Replacements in a minibinder against a bacterial DUF3560 domain-containing protein

The target is a DUF3560 domain-containing protein from bacteria.

Target sequence: MNSYEAKQEARRQRYLDRADQARQEFEDTHERAHKMAEAIPFGQPILVGHHSEKRDRNYRGRIHDTFGRAFAALEKAEHYKDKAASVGHGGISSDDPDALQKLRAKLAEMENSQALMKAANQTIRRHKTDEARIAALVPLGFTEAQALDLIKPDYIGRVGYAPFTLSNHNANMRRVKERIAELEHAATRQHKEEQAEGYTYREDPEENRVMFIFDGKPAENVRQLLKSHGFKWSPTRGAWVRQITGNALFAARCVRQGLAELSA

Starting minibinder sequence: MDIYANLNIELIAKMSEKQIKEYLDDQLLYLKYELIFKIATGKVSEEIKREAKEVVYRIDNEEDELFKELLKIVEEKAKQ

A model of the two together, with the target as the first chain:
Amino acid sequence: MNSYEAKQEARRQRYLDRADQARQEFEDTHERAHKMAEAIPFGQPILVGHHSEKRDRNYRGRIHDTFGRAFAALEKAEHYKDKAASVGHGGISSDDPDALQKLRAKLAEMENSQALMKAANQTIRRHKTDEARIAALVPLGFTEAQALDLIKPDYIGRVGYAPFTLSNHNANMRRVKERIAELEHAATRQHKEEQAEGYTYREDPEENRVMFIFDGKPAENVRQLLKSHGFKWSPTRGAWVRQITGNALFAARCVRQGLAELSA
Amino acid sequence: MDIYANLNIELIAKMSEKQIKEYLDDQLLYLKYELIFKIATGKVSEEIKREAKEVVYRIDNEEDELFKELLKIVEEKAKQ
Repeated sequence: MNSYEAKQEARRQRYLDRADQARQEFEDTHERAHKMAEAIPFGQPILVGHHSEKRDRNYRGRIHDTFGRAFAALEKAEHYKDKAASVGHGGISSDDPDALQKLRAKLAEMENSQALMKAANQTIRRHKTDEARIAALVPLGFTEAQALDLIKPDYIGRVGYAPFTLSNHNANMRRVKERIAELEHAATRQHKEEQAEGYTYREDPEENRVMFIFDGKPAENVRQLLKSHGFKWSPTRGAWVRQITGNALFAARCVRQGLAELSA
Repeated sequence: MDIYANLNIELIAKMSEKQIKEYLDDQLLYLKYELIFKIATGKVSEEIKREAKEVVYRIDNEEDELFKELLKIVEEKAKQ
């Protein structure tokens, strides 16, 4: 497993850990609400006009709120499980010469999926019986088995795609759009070169690199400054380099500032 | 699955309709969350999960019908 794959697996596992924590909160909070409800004698209603009426209403209000918090925790657990399942969808490398083409194709697939989920939910709302729902879902591209699974109520009685599924997918699409825009902007960047005291700074769009070029081996403190901002030595380029991203350009500004401070 | 099984019908018969509605709303909310817990934990058969999902659907969507059903049960008890 390379370091990129290790980071993705770690992110996936962090989401699963958050899901497990939320599920434990659900179980604990539900147990608390259940115990609070058991403290009320067998189905006893509020005694209207009784001196305890306000206290009894407040207590039952807290039971309702506690069940609501348990439900919210369960929804949170399902949210993080869905996010864990989505890890790796943006795994196209910026160094891939076809990265932009692959990201555009991925976005088109995601847009089709989003539209299909919305259409499926709309179709389900428009029909009264399972048979009518299945018959209307099949022309959209679902198998009968997929349609049957989709129209089963979930744990809260919902049918179709859950709101958090649509929302998470839309957020994933937004991240892919942002990545595409970043790569498109990078493709329009112009060559930039600035001479400074003791080094040359270069932004090279054709190589997709930002570089620091020194006349010889820079001092240890300079090398540590470069390394601390993610620059790596490239023997073939004779330069300390990073791929051009917004983060890399910010890091380059920090290095230039640090170099100026060291020469003062 | 009997939605009304745990209700004290003799006590309800002494209440106003407003009190009965508040009582039913509370009891349906407690039942709903217990059923969600059973469905989510997976410790019951698939047949019980199916029945539980149907009850949760009724609680969320058929409140007036459930209230009318309870009032009818109370009226039947009063004839005894």

All structures and outcomes here are computed, with each comparison decided by how a predicted interface scores and none by experiment.

The first mutant has methionine in place of Glu22 in binder helix 2 and glutamine in place of Lys53 in helix 3. It scores below the starting design, which is retained. Each replacement removes a charge, but neither design can be placed reliably on the target, so contacts cannot explain the difference.

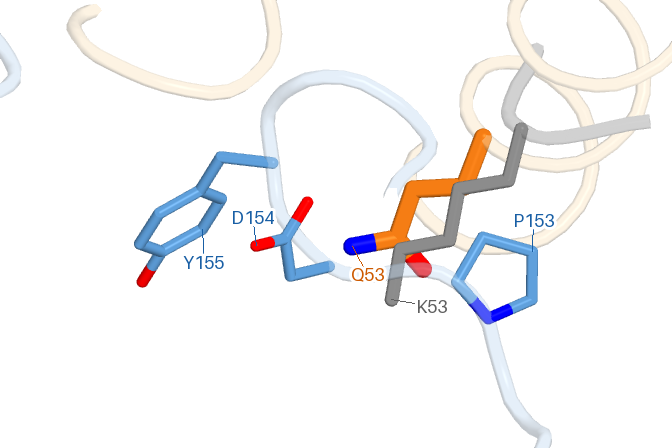
Glutamine in place of binder Lys53 near target Pro153, Asp154 and Tyr155, with the old side chain in gray, the new one in orange and target residues in blue. Each close-up shows one of several predicted models, with close polar atoms joined by dashes; the text follows the consensus of the predictions, so the two can differ.

Phenylalanine in place of Tyr23, in binder helix 2, is predicted to be neutral and is not carried forward. The side chain keeps its ring and loses its hydroxyl, and the binder's position on the target remains uncertain.

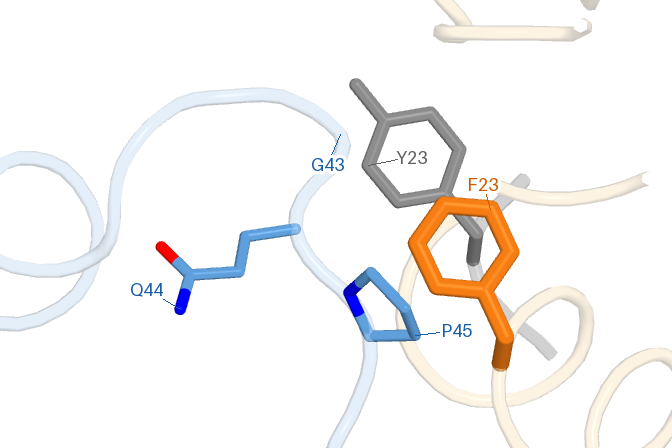
Phenylalanine in place of binder Tyr23, with target Gly43, Gln44 and Pro45.

A mutant with phenylalanine in place of Glu34 and glutamine in place of Ala40, both in binder helix 2, is inferior to the starting design by the score. Both side chains grow, but there is no dependable model of the complex to suggest which is at fault. Neither is kept.

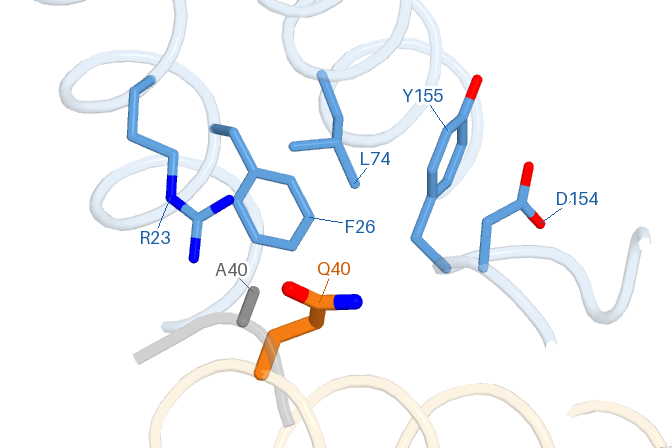
Glutamine in place of binder Ala40, with target Arg23, Phe26, Leu74, Asp154 and Tyr155.

Asparagine in place of Asp60, in binder helix 3, is predicted to improve binding. The complex is now modelled with confidence, and Asn60 forms a hydrogen bond to the backbone of Ile156 in a target loop. The two side chains are similar in size, but the amide is uncharged and can donate a hydrogen bond, which probably suits this stretch of backbone better than a carboxylate does. This mutant becomes the best design so far.

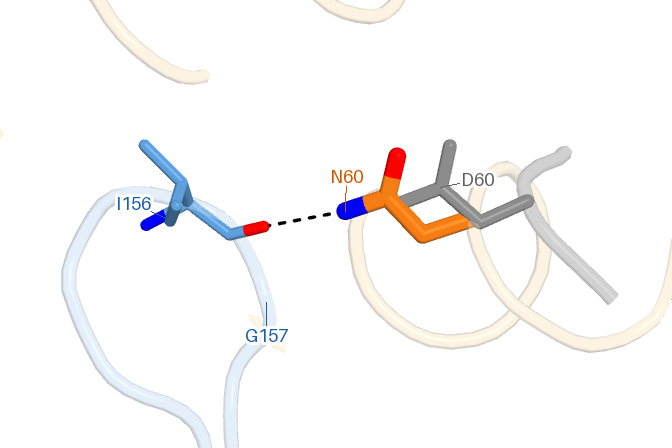
Asparagine in place of binder Asp60, with target Ile156 and Gly157.

Arginine in place of Asn6, in a binder loop, together with arginine in place of Tyr33, in helix 2, is predicted to be deleterious. In the best design so far, Asn6 rests against target Phe42, and Tyr33 against target Phe67 and Phe71. The mutant has no well-defined placement. Long, charged side chains may be poor partners for these hydrophobic rings, although the two effects cannot be separated. Both replacements are dropped.

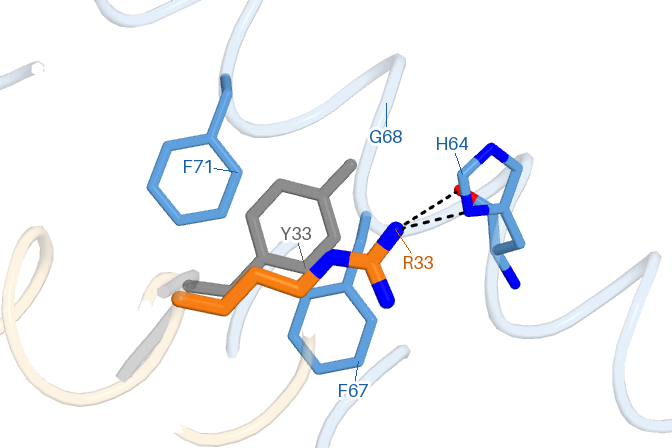
Arginine in place of binder Tyr33, with target His64, Phe67, Gly68 and Phe71.

With lysine in place of Glu22 in helix 2, the binder scores below the best design so far. Glu22 forms a salt bridge with target Arg57, whereas the lysine mutant cannot be positioned reliably. Reversing the charge probably turns an attraction into a repulsion, and the glutamate stays.

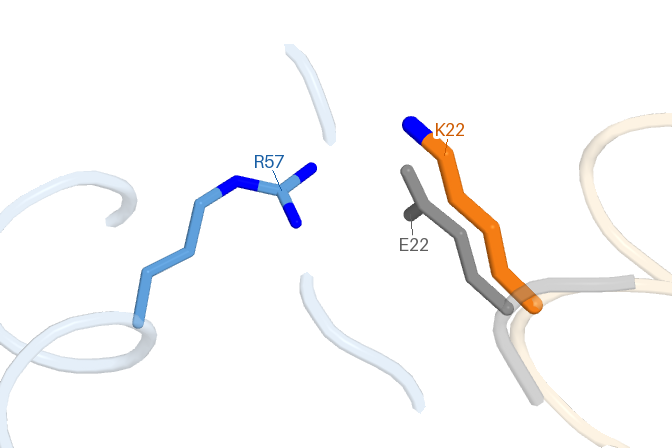
Lysine in place of binder Glu22, with target Arg57.

The next mutant carries lysine in place of Leu11 in binder helix 1 and leucine in place of Tyr33 in helix 2. It is predicted to impair binding greatly and is set aside. Before the change, Leu11 lies against target Pro45, and Tyr33 against target Phe67 and Phe71; afterwards the arrangement of the chains is uncertain. Lysine brings a charge to a nonpolar contact, and branched leucine may fit poorly beside the two rings. Either could account for the loss.

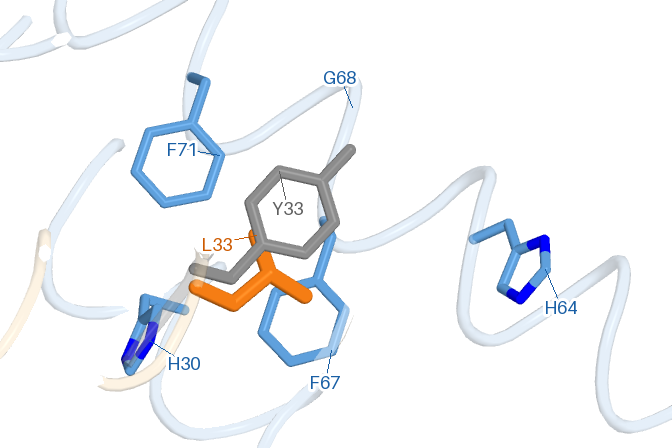
Leucine in place of binder Tyr33, overlaid on the earlier design's pose, with target His30, His64, Phe67, Gly68 and Phe71.

Aspartate in place of Glu22 and arginine in place of Ala40, both in binder helix 2, give a mutant that is far inferior by the score. It yields no reliable complex and is not kept. Aspartate preserves the negative charge but may be too short to pair well with target Arg57. Binder Ala40 sits against target Phe26 and Leu74 while its backbone hydrogen-bonds to target Arg23, so an arginine here could both crowd the site and bring two positive charges together.

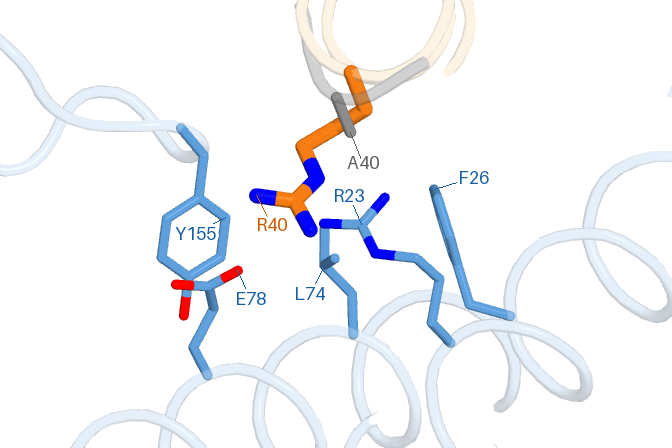
Arginine in place of binder Ala40, overlaid on the earlier design's pose, with target Arg23, Phe26, Leu74, Glu78 and Tyr155.

A mutant with asparagine in place of Tyr30 and leucine in place of Tyr33, about a turn apart on binder helix 2, scores far below the best design so far. Tyr30 covers target Ile63 and Phe67, and Tyr33 meets target Phe67 and Phe71. With both replaced, the binder's placement becomes uncertain. A small, polar asparagine would probably cover this hydrophobic patch poorly, though the leucine may share the blame. Both tyrosines are retained.

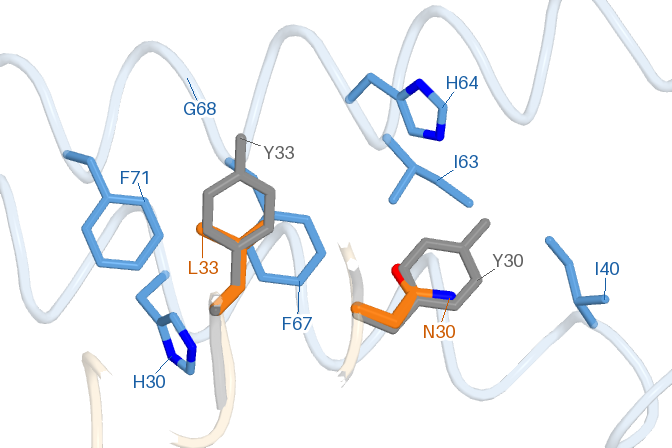
Asparagine in place of binder Tyr30 and leucine in place of Tyr33, overlaid on the earlier design's pose, with target His30, Ile40, Ile63, His64, Phe67, Gly68 and Phe71.

Histidine in place of Glu34 in binder helix 2, combined with isoleucine in place of Asn60 in helix 3, is predicted to be strongly deleterious. The original residues make hydrogen bonds, Glu34 to target His34 and Asn60 to the backbone of target Ile156. The isoleucine side chain cannot form such a bond, and histidine differs from glutamate in shape and charge. Loss of these polar contacts is a plausible cause, although the mutant complex is too uncertain to confirm it. Neither replacement is adopted.

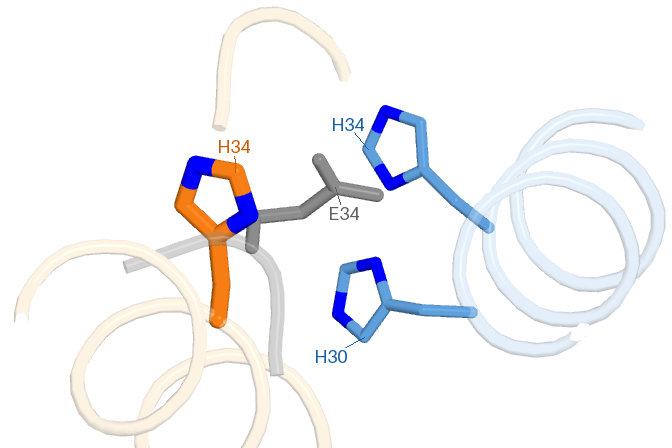
Histidine in place of binder Glu34, with target His30 and His34.

With phenylalanine in place of Tyr33 and tryptophan in place of Ile39, both in helix 2, the binder is far inferior by the score. It no longer takes up a well-defined position, and the pair is discarded. The first replacement removes only a hydroxyl from the ring beside target Phe67 and Phe71. The second puts a much larger side chain where Ile39 meets target Tyr155. Crowding there is possible, but neither effect is isolated.

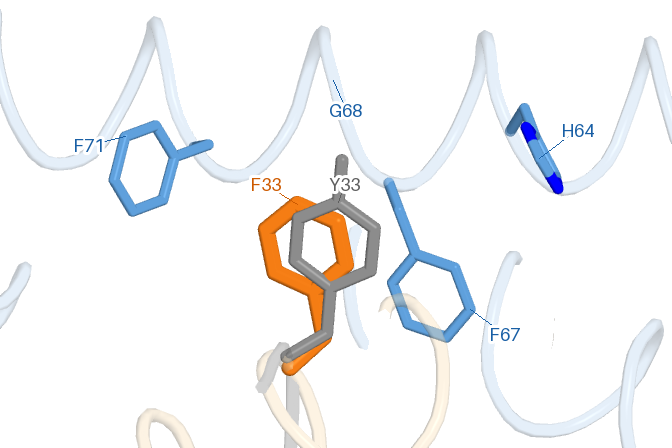
Phenylalanine in place of binder Tyr33, with target His64, Phe67, Gly68 and Phe71.

Glycine in place of Tyr33 in binder helix 2, along with tyrosine in place of Glu54 in helix 3, is predicted to improve binding greatly. Whereas Tyr33 lies against target Phe67 and Phe71, Gly33 only grazes those rings and target His30. New packing appears nearby, between binder Leu29 and target Phe67 and Phe71, and between binder Tyr30 and target Ala37. Binder position 54 makes only marginal contact with target Pro153, both before and after. Glycine usually destabilizes a helix, but here removing a bulky ring may let its neighbours settle against the target. Credit cannot be divided between the replacements, and both enter the best design so far.

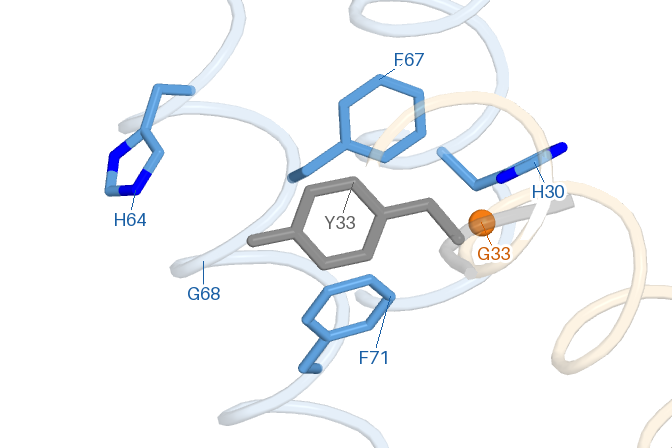
Glycine in place of binder Tyr33, with target His30, His64, Phe67, Gly68 and Phe71.

A mutant with valine in place of Ile39 in binder helix 2 and aspartate in place of Arg50 in helix 3 is superior by the score. Valine, one carbon smaller, preserves the nonpolar contact with target Tyr155. Binder position 50 reverses its charge but has no consistent contact with the target in either form. The contacts therefore do not explain the gain. Both replacements are carried forward.

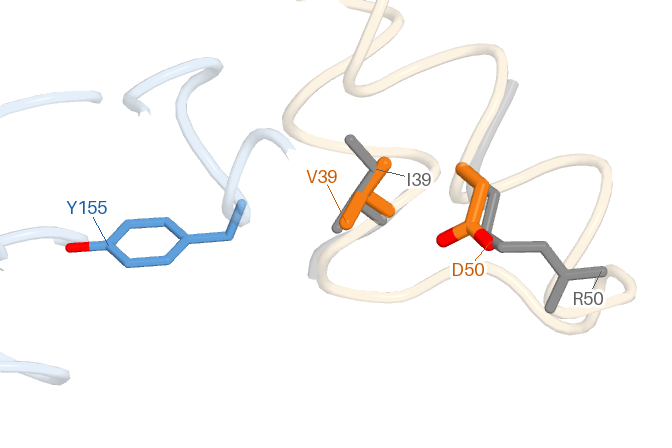
Valine in place of binder Ile39 and aspartate in place of Arg50, with target Tyr155.

Phenylalanine in place of Gly33, in binder helix 2, scores far below the best design so far. Where glycine makes only glancing contact, Phe33 presses against target Phe67 and Phe71 and forms a backbone hydrogen bond to target His30. Binder Asp26 also gains a hydrogen bond to target His64. However, binder Leu29 and Lys32 lose their packing against target Phe71, as does binder Glu34 against target His34. The ring appears to act as a wedge, making its own contacts at the expense of its neighbours. This agrees with the earlier gain on removing tyrosine, and glycine is retained.

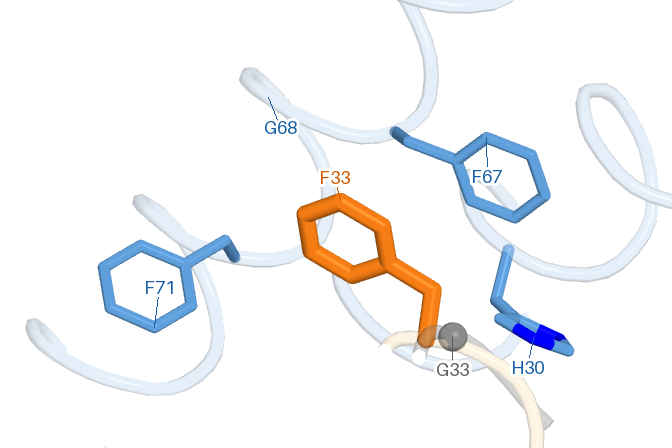
Phenylalanine in place of binder Gly33, with target His30, Phe67, Gly68 and Phe71.

The best design overall carries Gly33, Val39, Asp50, Tyr54 and Asn60. It scores far above the starting design, and its interface is predicted with confidence.

Final sequence: MDIYANLNIELIAKMSEKQIKEYLDDQLLYLKGELIFKVATGKVSEEIKDEAKYVVYRINNEEDELFKELLKIVEEKAKQ

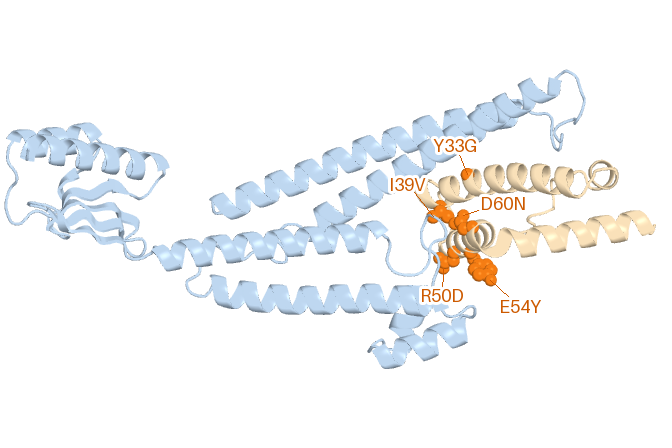
The whole final complex, with the target in pale blue, the binder in pale orange and the side chains that differ from the start as orange spheres.

Against this target, the predictions favor a binder whose helix 2 lays nonpolar side chains across the target's hydrophobic surface. Binder Leu29, Tyr30, Ile36 and Phe37 together cover target Phe26, Ile63, Phe67 and Phe71. In their midst, position 33 does best as glycine among the residues tried. Small Ala40 appears to suit target Phe26 and Leu74, and compact Val39 target Tyr155. Binder Leu11, Met15 and Tyr23 add packing around target Pro45, while Lys53, Val56 and Tyr57 of helix 3 line the target loop from Pro153 to Val159.

Among polar contacts, the predictions most clearly favor glutamate at binder position 22, opposite target Arg57, and asparagine at position 60, beside the backbone of target Ile156. Binder Asp26 also pairs with target Arg60, and binder Glu34 hydrogen-bonds to target His30 and His34. Single replacements argue against lysine at binder position 22, aspartate at 60 and a bulky ring at 33, even though that ring makes contacts of its own. Paired replacements suggest, less firmly, avoiding a charge at 11, a small polar residue at 30, rings at 34 and large side chains at 39 or 40.